# Mutations in a minibinder against a pyrophosphokinase

The target was 2-amino-4-hydroxy-6-hydroxymethyldihydropteridine pyrophosphokinase from Pseudomonadota.

Target sequence: MVSTDRAFVGLGSNLDLPERQIGIALRALSGLPGTRVLRSSSLYRTPPWGDTDQPEFINAVAWLETRLEPSALLEALLGIELLMGRVRTRRYGPRVIDLDLLMWGDKVVDSPRLVLPHPRMHERAFVMWPLAEIAPDLVLGAWGRAAEIAEALPGEGIVRLPADG

Starting binder sequence: SDEEREEFEERLEDARDAYLDELGEGYDESEGGEFDEEFREDSRRSQDRFLDSLREIYEEFFA

Co-folded model of the target and the binder:
């Protein structure tokens, strides 16, 4: 059986200029060996849960084509997070980007270090709304189609941002 | 020495910052979301330059 080489990655940032951080991450993903970004969703602005003192998040989902095995792709994502985690101009030292491996082809992985499909993605509007935008017919195991899952999630306060108007 | 370690870390951080700046500029120029051959080639070239910089730094301090 030939496994598909499509992968889906969730992206999130809530540090200064988070839209640019998402863009930097997409470029970094495009540079990975055997990997390219086929599509990315719009950016979504997501309010902080229960607290207006935190910056809002910017979220997106990227659809990749890759020859990297699931564990190798996970390691690459962690590397990008670490690389971006200390922006010299800020001197704050926290991670500026979160990258989550959501799915890798049709593979089901259940190990201590990696669970695919991501076990919580179906519960998260900030993942499912962007994912449904670019892959509405994607089937997520027993949970159903991305479009149907996203439609059922409340997503209060989540706003799809226009690319340019 | 402590001075050599500090210089090494600064060189690594400068290389990283230059790479991240290139990635940000490249994405802005692509109008965000265009993932054509030029975008991929630019991304790979930026990564190659970064890796070359790291190799040169390590060779300077540990070769």
């Amino acid at each position: 059986m030939v496994s598909t080489d499509r992968a889906f990655v969730g992206l999130g940032s809530n540090l200064d200029l988070p839209e640019r951080q998402i863009g930097i991450a997409l470029r970094a993903l495009s540079g990975l060996p055997g990997t390219r970004v086929l599509r990315s969703s719009s950016l979504y602005r997501t309010p902080p849960w229960g607290d207006t003192d935190q910056p809002e998040f910017i979220n997106a989902v990227a659809w990749l084509e890759t020859r990297l095995e699931p564990s190798a792709l996970l390691e690459a994502l962690l590397g990008i997070e670490l690389l971006m985690g200390r922006v010299r101009t800020r001197r704050y030292g926290p991670r500026v980007i979160d990258l989550d491996l959501l799915m890798w082809g049709d593979k089901v992985v259940d190990s201590p270090r990696l669970v695919l499909p991501h076990p919580r993605m179906h519960e998260r509007a900030f993942v499912m709304w962007p994912l449904a935008e670019i892959a509405p017919d994607l089937v997520l195991g027993a949970w159903g189609r991305a479009a149907e899952i996203a439609e059922a999630l409340p997503g209060e306060g989540i706003v799809r941002l226009p690319a340019d108007g | 020495s402590d001075e050599e370690r500090e210089e090494f870390e600064e060189r690594l951080e400068d290389a990283r910052d230059a790479y991240l700046d290139e990635l940000g500029e490249g994405y802005d120029e692509s109008e965000g979301g265009e993932f054509d051959e030029e975008f991929r080639e630019d991304s790979r070239r930026s990564q190659d330059r970064f890796l070359d910089s790291l190799r040169e730094i390590y060779e300077e301090f540990f070769a």

All structures and outcomes below are computed predictions, untested by experiment.

(1) The first variant introduced Y19L and G26Q into the first helix of the starting binder, which served as the reference. Y19 had rested against target L83, and the backbone of G26 had hydrogen-bonded to target R27. Should both mutations be made, recognition of the target was predicted to deteriorate. No reliable bound arrangement emerged. The loss of the aromatic ring or the addition of a side chain near R27 could have been responsible.

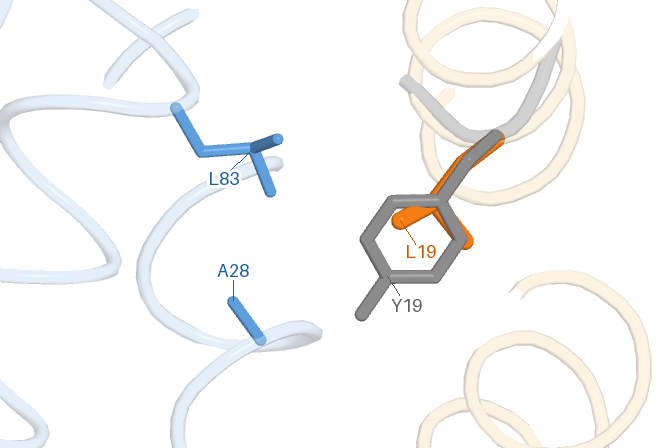
Y19L is overlaid on the earlier pose near target A28 and L83, with the old side chain in gray, the new one in orange and target residues in blue. Dashes in these pictures mark polar contacts in a single prediction; the text counts only contacts that most of the models share.

(2) It was G26L alone that was evaluated next, again replacing the glycine whose backbone bonded to target R27. The result was modelled as a looser binder than the reference, and it could not be placed with confidence. Glycine permits close approach and unusual backbone angles, so a larger residue may have disturbed the way this part of the chain met the arginine.

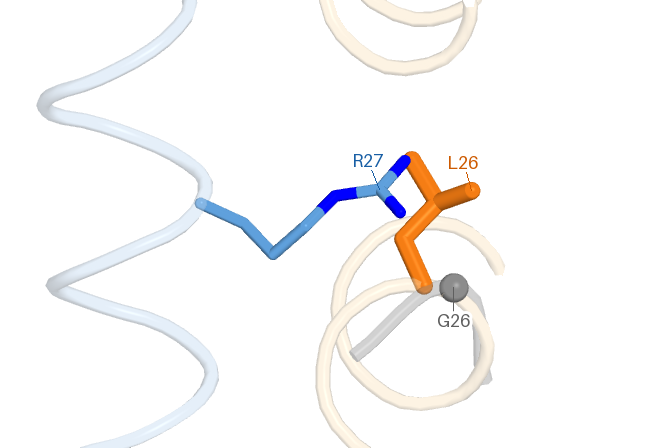
G26L is overlaid on the earlier pose beside target R27.

(3) R16W exchanged a first-helix arginine, which had lain against target L83, for tryptophan. The prediction here was that binding went down. The position of the binder became uncertain, leaving no new contacts to inspect. Arginine can offer a leucine its flexible hydrocarbon stem while keeping its charge in water, a fit that a broad, rigid indole may have been unable to copy.

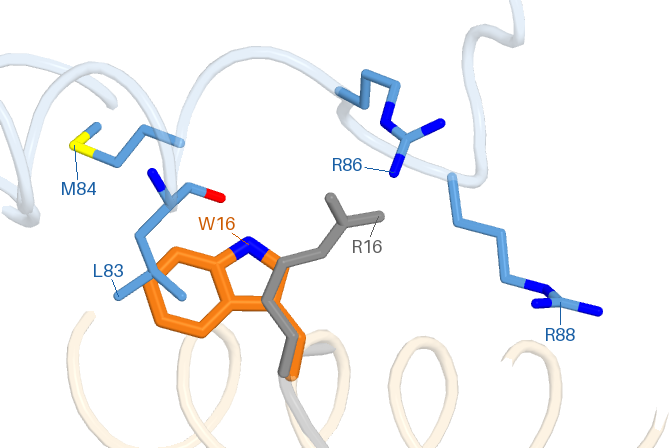
R16W is overlaid on the earlier pose among target L83, M84, R86 and R88.

(4) F39D placed aspartate in the second helix, where phenylalanine had covered target R27 and S30. The predicted affinity trailed that of the reference, and no well-defined complex was obtained. Although a carboxylate might seem a natural partner for arginine, it probably made a poor substitute for nonpolar surface here, since removing water from a charged group is costly.

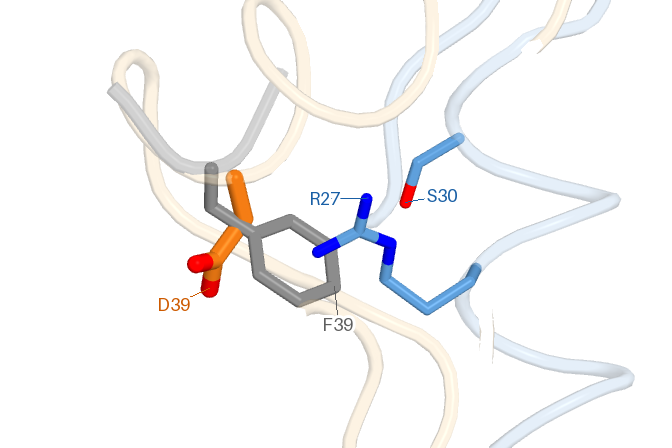
F39D is overlaid on the earlier pose next to target R27 and S30.

(5) D17E lengthened an acidic side chain in the first helix that had made no lasting contact with the target. With this mutation, the complex was expected to form about as readily as before. E17 likewise stayed free of the target, which probably explained the tolerance. Elsewhere, binder F35 met target L26 and binder S46 hydrogen-bonded to target R27, without evident benefit. The mutation was not retained.

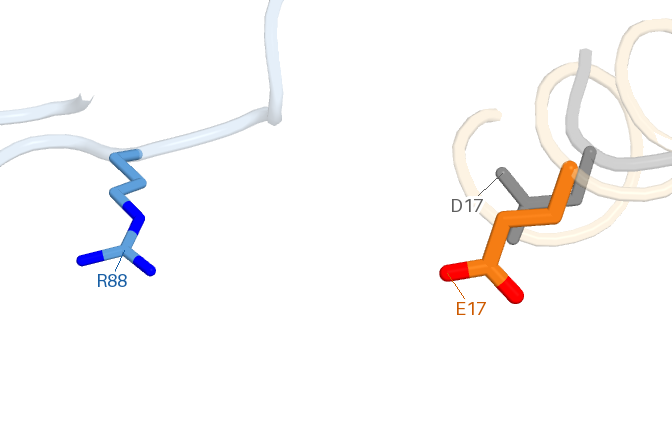
D17E is shown with target R88.

(6) R44K altered a second-helix residue that had only grazed target S30 and G31. Should lysine take its place, recognition was predicted to continue essentially unaltered. K44 hydrogen-bonded to the backbone of target S30 and L32 and leaned on G31. These bonds may merely have repaid the cost of ordering a flexible side chain and displacing water. The starting design remained the reference.

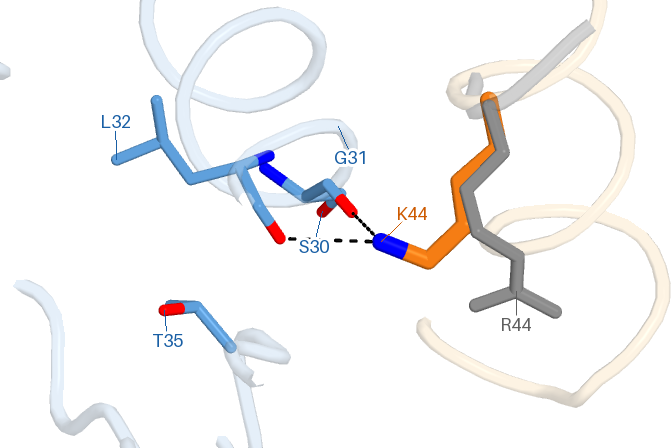
R44K is shown with target S30, G31, L32 and T35.

(7) The next pair evaluated was G24E and F39Y. Binder G24 had brushed target R20 and I24, while F39 had lain over target R27 and S30. The variant was computed to bind more loosely than the reference and had no dependable bound geometry. Either the loss of a glycine or the addition of a hydroxyl to the interfacial ring might have been unfavorable, but their effects could not be separated.

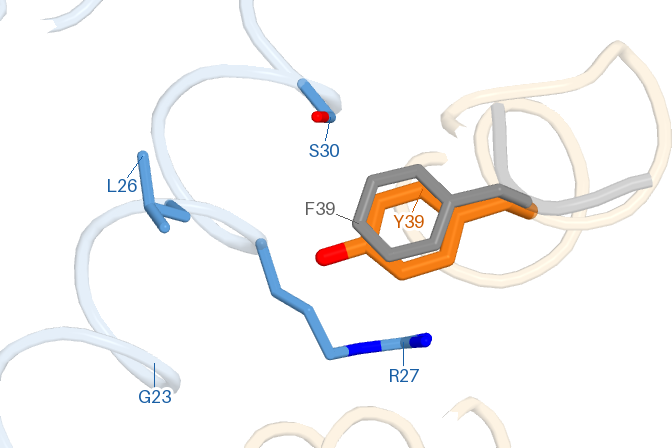
F39Y is shown with target G23, L26, R27 and S30.

(8) L20Q and D42E changed one residue in each helix. L20 had nestled against target L83 and M84, whereas D42 had made only marginal contact with target R27. The computed call was that binding fell, and the binder found no convincing placement. A polar amide facing leucine and methionine was the more obvious liability, although D42E may also have contributed.

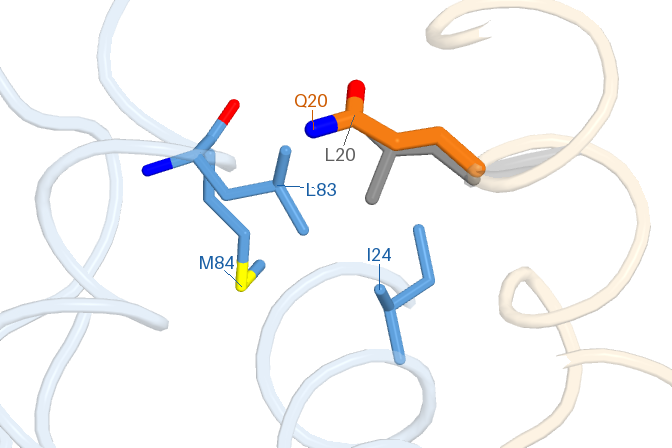
L20Q is overlaid on the earlier pose near target I24, L83 and M84.

(9) F39D was next combined with R40Y. Binder F39 had contacted target R27 and S30, and R40 had pressed against target R36, bringing like charges together. The affinity predicted for the pair fell short of the reference, with no trustworthy structure of the complex. Because F39D had been unfavorable alone, it could have masked any benefit of removing the positive charge at position 40.

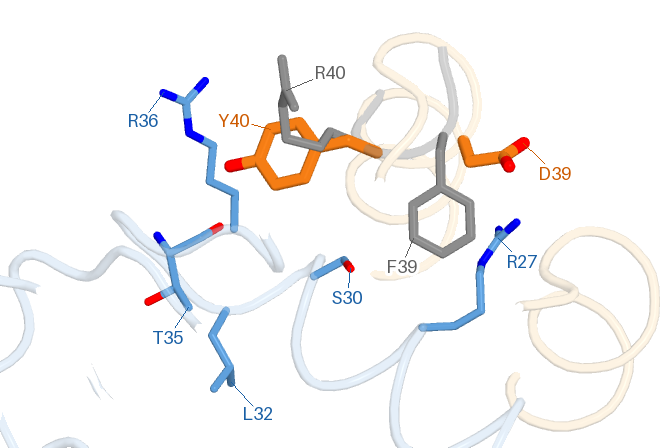
R40Y and F39D are overlaid on the earlier pose with target R27, S30, L32, T35 and R36.

(10) F35Y added a hydroxyl to a ring in the binder's loop that had sat against target V37, R39 and S40. If the binder underwent this mutation, its complex was expected to form less readily. The bound arrangement was too uncertain to assign contacts. The tip of the ring may have occupied a space with neither room nor a hydrogen-bonding partner for the hydroxyl.

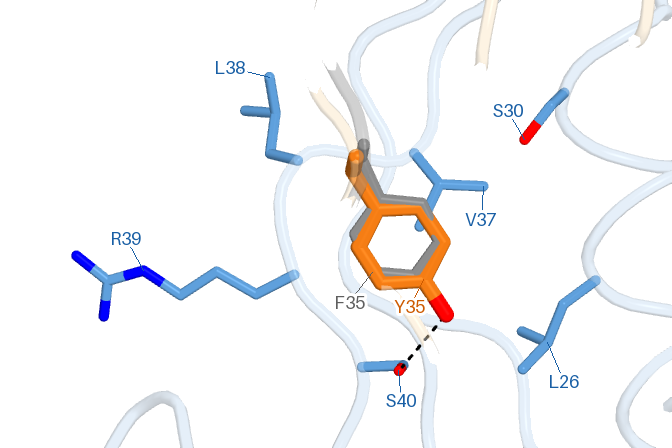
F35Y is shown with target L26, S30, V37, L38, R39 and S40.

(11) E31G and R40A removed two charged side chains. E31, in the binder's loop, had made no persistent target contact, while R40 had lain against the similarly charged target R36. Should both be made, recognition was predicted to improve. The binder's new G31 only skimmed target D164 and G165, and A40 had no steady partner. Relief of charge repulsion was a plausible cause, as was greater freedom in the loop, and neither was tested alone. This variant became the reference.

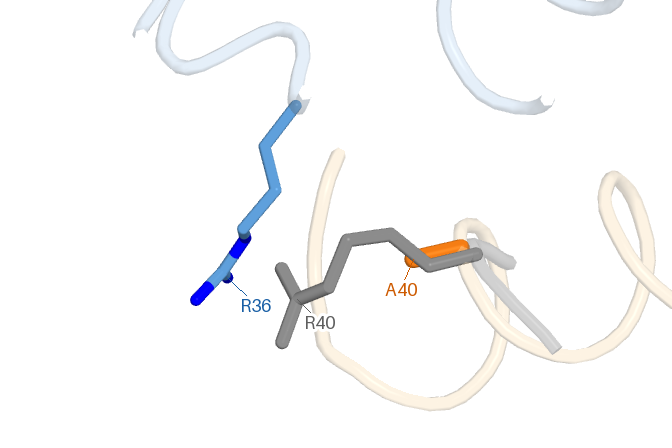
R40A is shown beside target R36.

(12) It was R44H that was then evaluated, at an arginine that in the new reference rested on target G31. The resulting binder was modelled as tighter than the reference. H44 kept that contact and hydrogen-bonded to the backbone of target S30 and T35, while binder F35 reached target L38. Lysine had also found backbone partners, without benefit, in the starting design, so the advantage may have come from presenting such bonds on a compact ring with less motion to lose. R44H was carried forward.

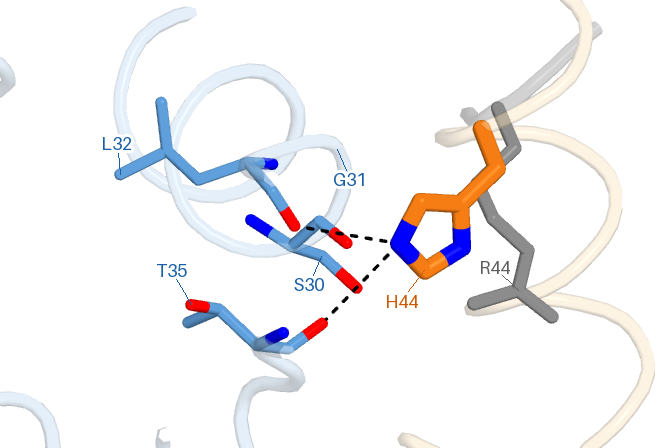
R44H is shown with target S30, G31, L32 and T35.

(13) Q47Y replaced a second-helix glutamine that had scarcely reached the target loop of G31, L32 and P33. The call for this mutation was that predicted binding rose. Y47 settled against target G31 and P33, whose exposed backbone and proline ring probably suited a flat aromatic face. Binder Y27 and A40 also gained contact with target R20 and R36, respectively, while the backbone of D42 lost a hydrogen bond to target R27. Y47 joined the reference.

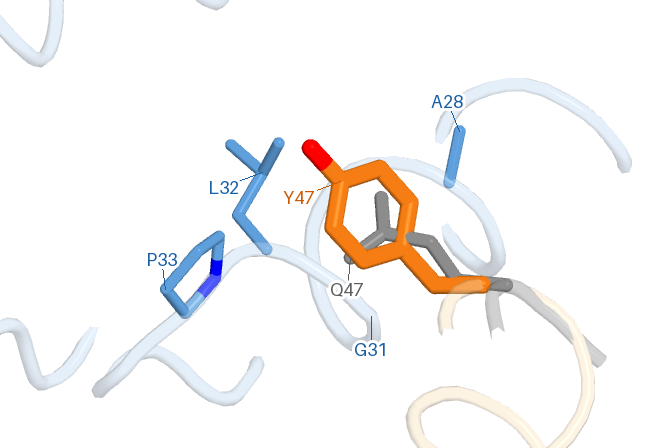
Q47Y is shown with target A28, G31, L32 and P33.

(14) S43T added a methyl group to a second-helix serine lying against target R27 and S30. Its predicted affinity trailed the reference by a wide margin. T43 nevertheless hydrogen-bonded to both residues and touched target G31, and binder D42 gained a salt bridge with target R27. Binder Y27 shifted from target R20 toward L26, while F35 and A40 lost contact with target R39 and R36, respectively. The contacts did not readily explain so large a penalty, though a branched side chain may have fitted poorly in a helix so close to the target.

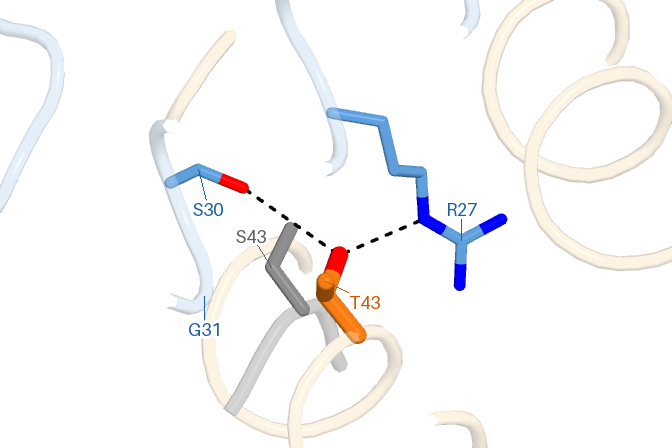
S43T is shown with target R27, S30 and G31.

(15) F50V shrank a second-helix residue that had abutted target L83. With valine there, the complex was expected to form far less readily. V50 still touched L83. Binder S30 and S43 gained hydrogen bonds to target R27, and Y47 reached target L32, while A40 parted from target R36. These shifts did not account for the size of the loss. Valine probably buried less nonpolar surface than phenylalanine and may have supported the helix less well.

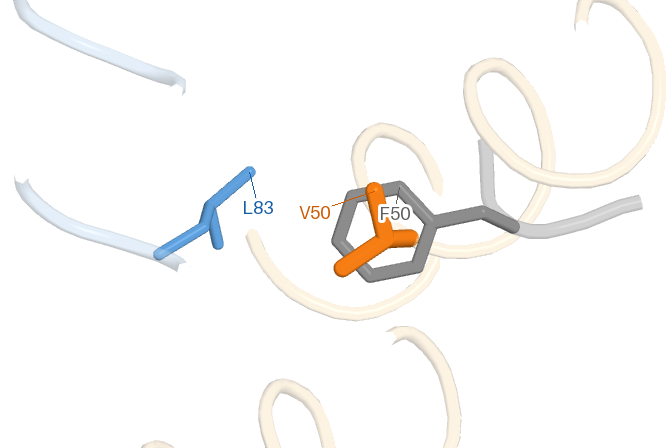
F50V is shown beside target L83.

(16) G32I and F39V were introduced together. G32, in the binder's loop, had lacked a stable target contact, whereas F39 had covered target R27 and S30. Should the two be combined, recognition was predicted to improve. I32 lodged against target L26 and L43, and V39 had no steady contact with the target. The backbones of binder G26 and G31 hydrogen-bonded to target R27, and S43 bonded to that arginine's backbone, although F35 lost target R39. Isoleucine may have supplied a new hydrophobic anchor while the smaller valine made room around R27, but neither mutation could be credited alone. Both entered the reference.

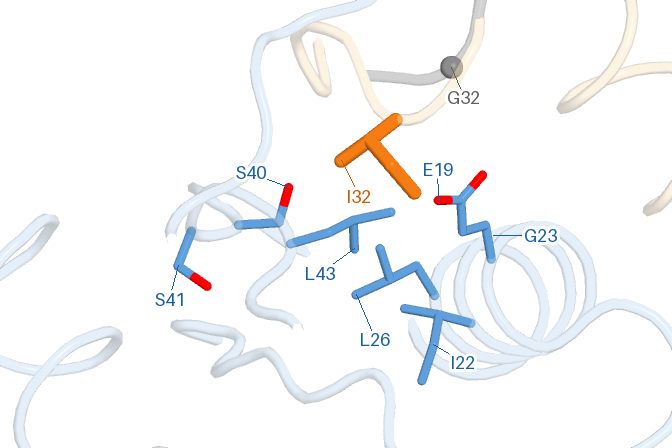
G32I is shown with target E19, I22, G23, L26, S40, S41 and L43.

(17) Evaluation turned to L20F and D28L in the first helix. L20 had been touching target M84, and D28 had formed a salt bridge with target R20. The result was a looser predicted binder than the reference. F20 spread across target I24, L83 and M84, but L28 found no lasting partner, and binder F35 lost contact with target S40. The missing salt bridge may have outweighed the broader packing, or the larger ring may itself have displaced the binder.

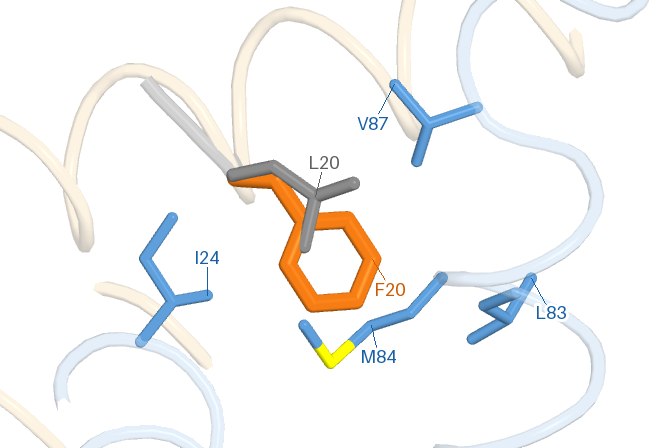
L20F is shown with target I24, L83, M84 and V87.

(18) L23Q replaced a first-helix leucine that had fitted against target I24, R27 and A28. The computed verdict was that binding dropped sharply. Q23 touched R27 and hydrogen-bonded to it through both backbone and side chain, but no longer met I24 or A28. Binder G26 and G31 lost their bonds to target R27 and F35 left target S40, while S43 and H44 gained bonds to the backbone of target G31. The new polar contacts apparently could not replace the hydrophobic fit and the earlier arrangement around R27.

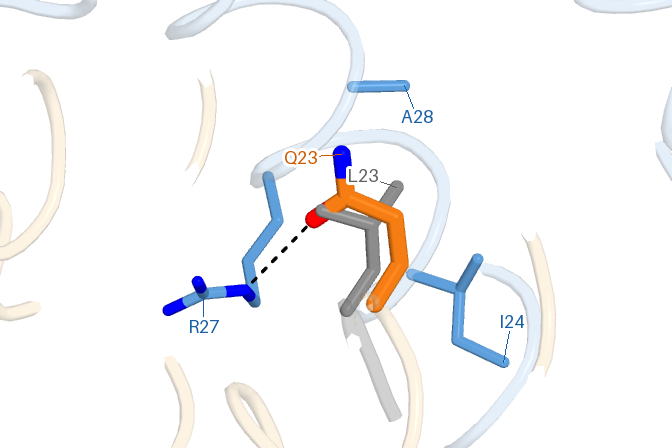
L23Q is shown with target I24, R27 and A28.

The best design was variant 16, which carried E31G, G32I, F39V, R40A, R44H and Q47Y. It was predicted to bind far better than the starting design, and its interface was modelled with confidence.

Final binder sequence: SDEEREEFEERLEDARDAYLDELGEGYDESGIGEFDEEVAEDSHRSYDRFLDSLREIYEEFFA

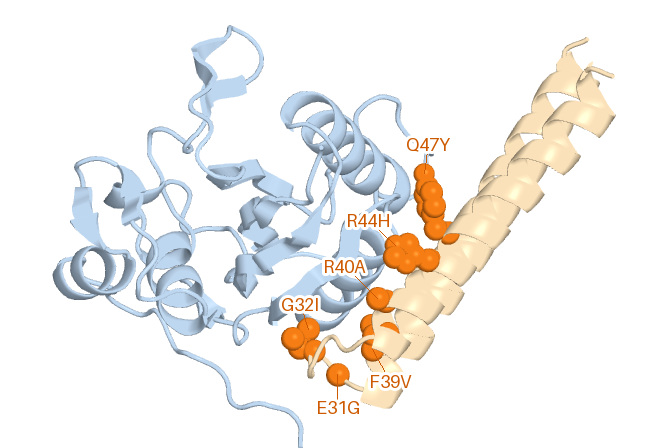
The whole final complex is shown with the target in pale blue, the binder in pale orange and the side chains that differ from the start as orange spheres.

Overall, the predictions favored a binder that surrounded target R27 with hydrogen bonds and flanked it with nonpolar packing. Glycines at binder positions 26 and 31 offered their backbones to this arginine, a small serine at 43 bonded to its main chain, and leucine at 23 covered it together with target I24 and A28. On one side, binder R16, L20 and the large ring of F50 met target L83 and M84. On the other, isoleucine at 32 and phenylalanine at 35 lay against the surface formed by target L26, V37, S40 and L43.

Along the target stretch from S30 to T35, the predictions favored rings, with histidine at binder position 44 for backbone hydrogen bonds and tyrosine at 47 for packing. The outlying target arginines, R20 and R36, were paired with acidic binder residues, D28 and E37. A small neutral residue at 40 and valine at 39 were each favored only as part of a double mutation.

The changes most strongly disfavored were a polar glutamine at 23, a branched threonine at 43 and a smaller valine at 50. Tryptophan at 16, bulk at 26, a hydroxyl on the ring at 35 and aspartate at 39 were also predicted to weaken binding. Added hydrogen bonds were by themselves a poor guide, as they appeared in better, unchanged and much worse variants alike.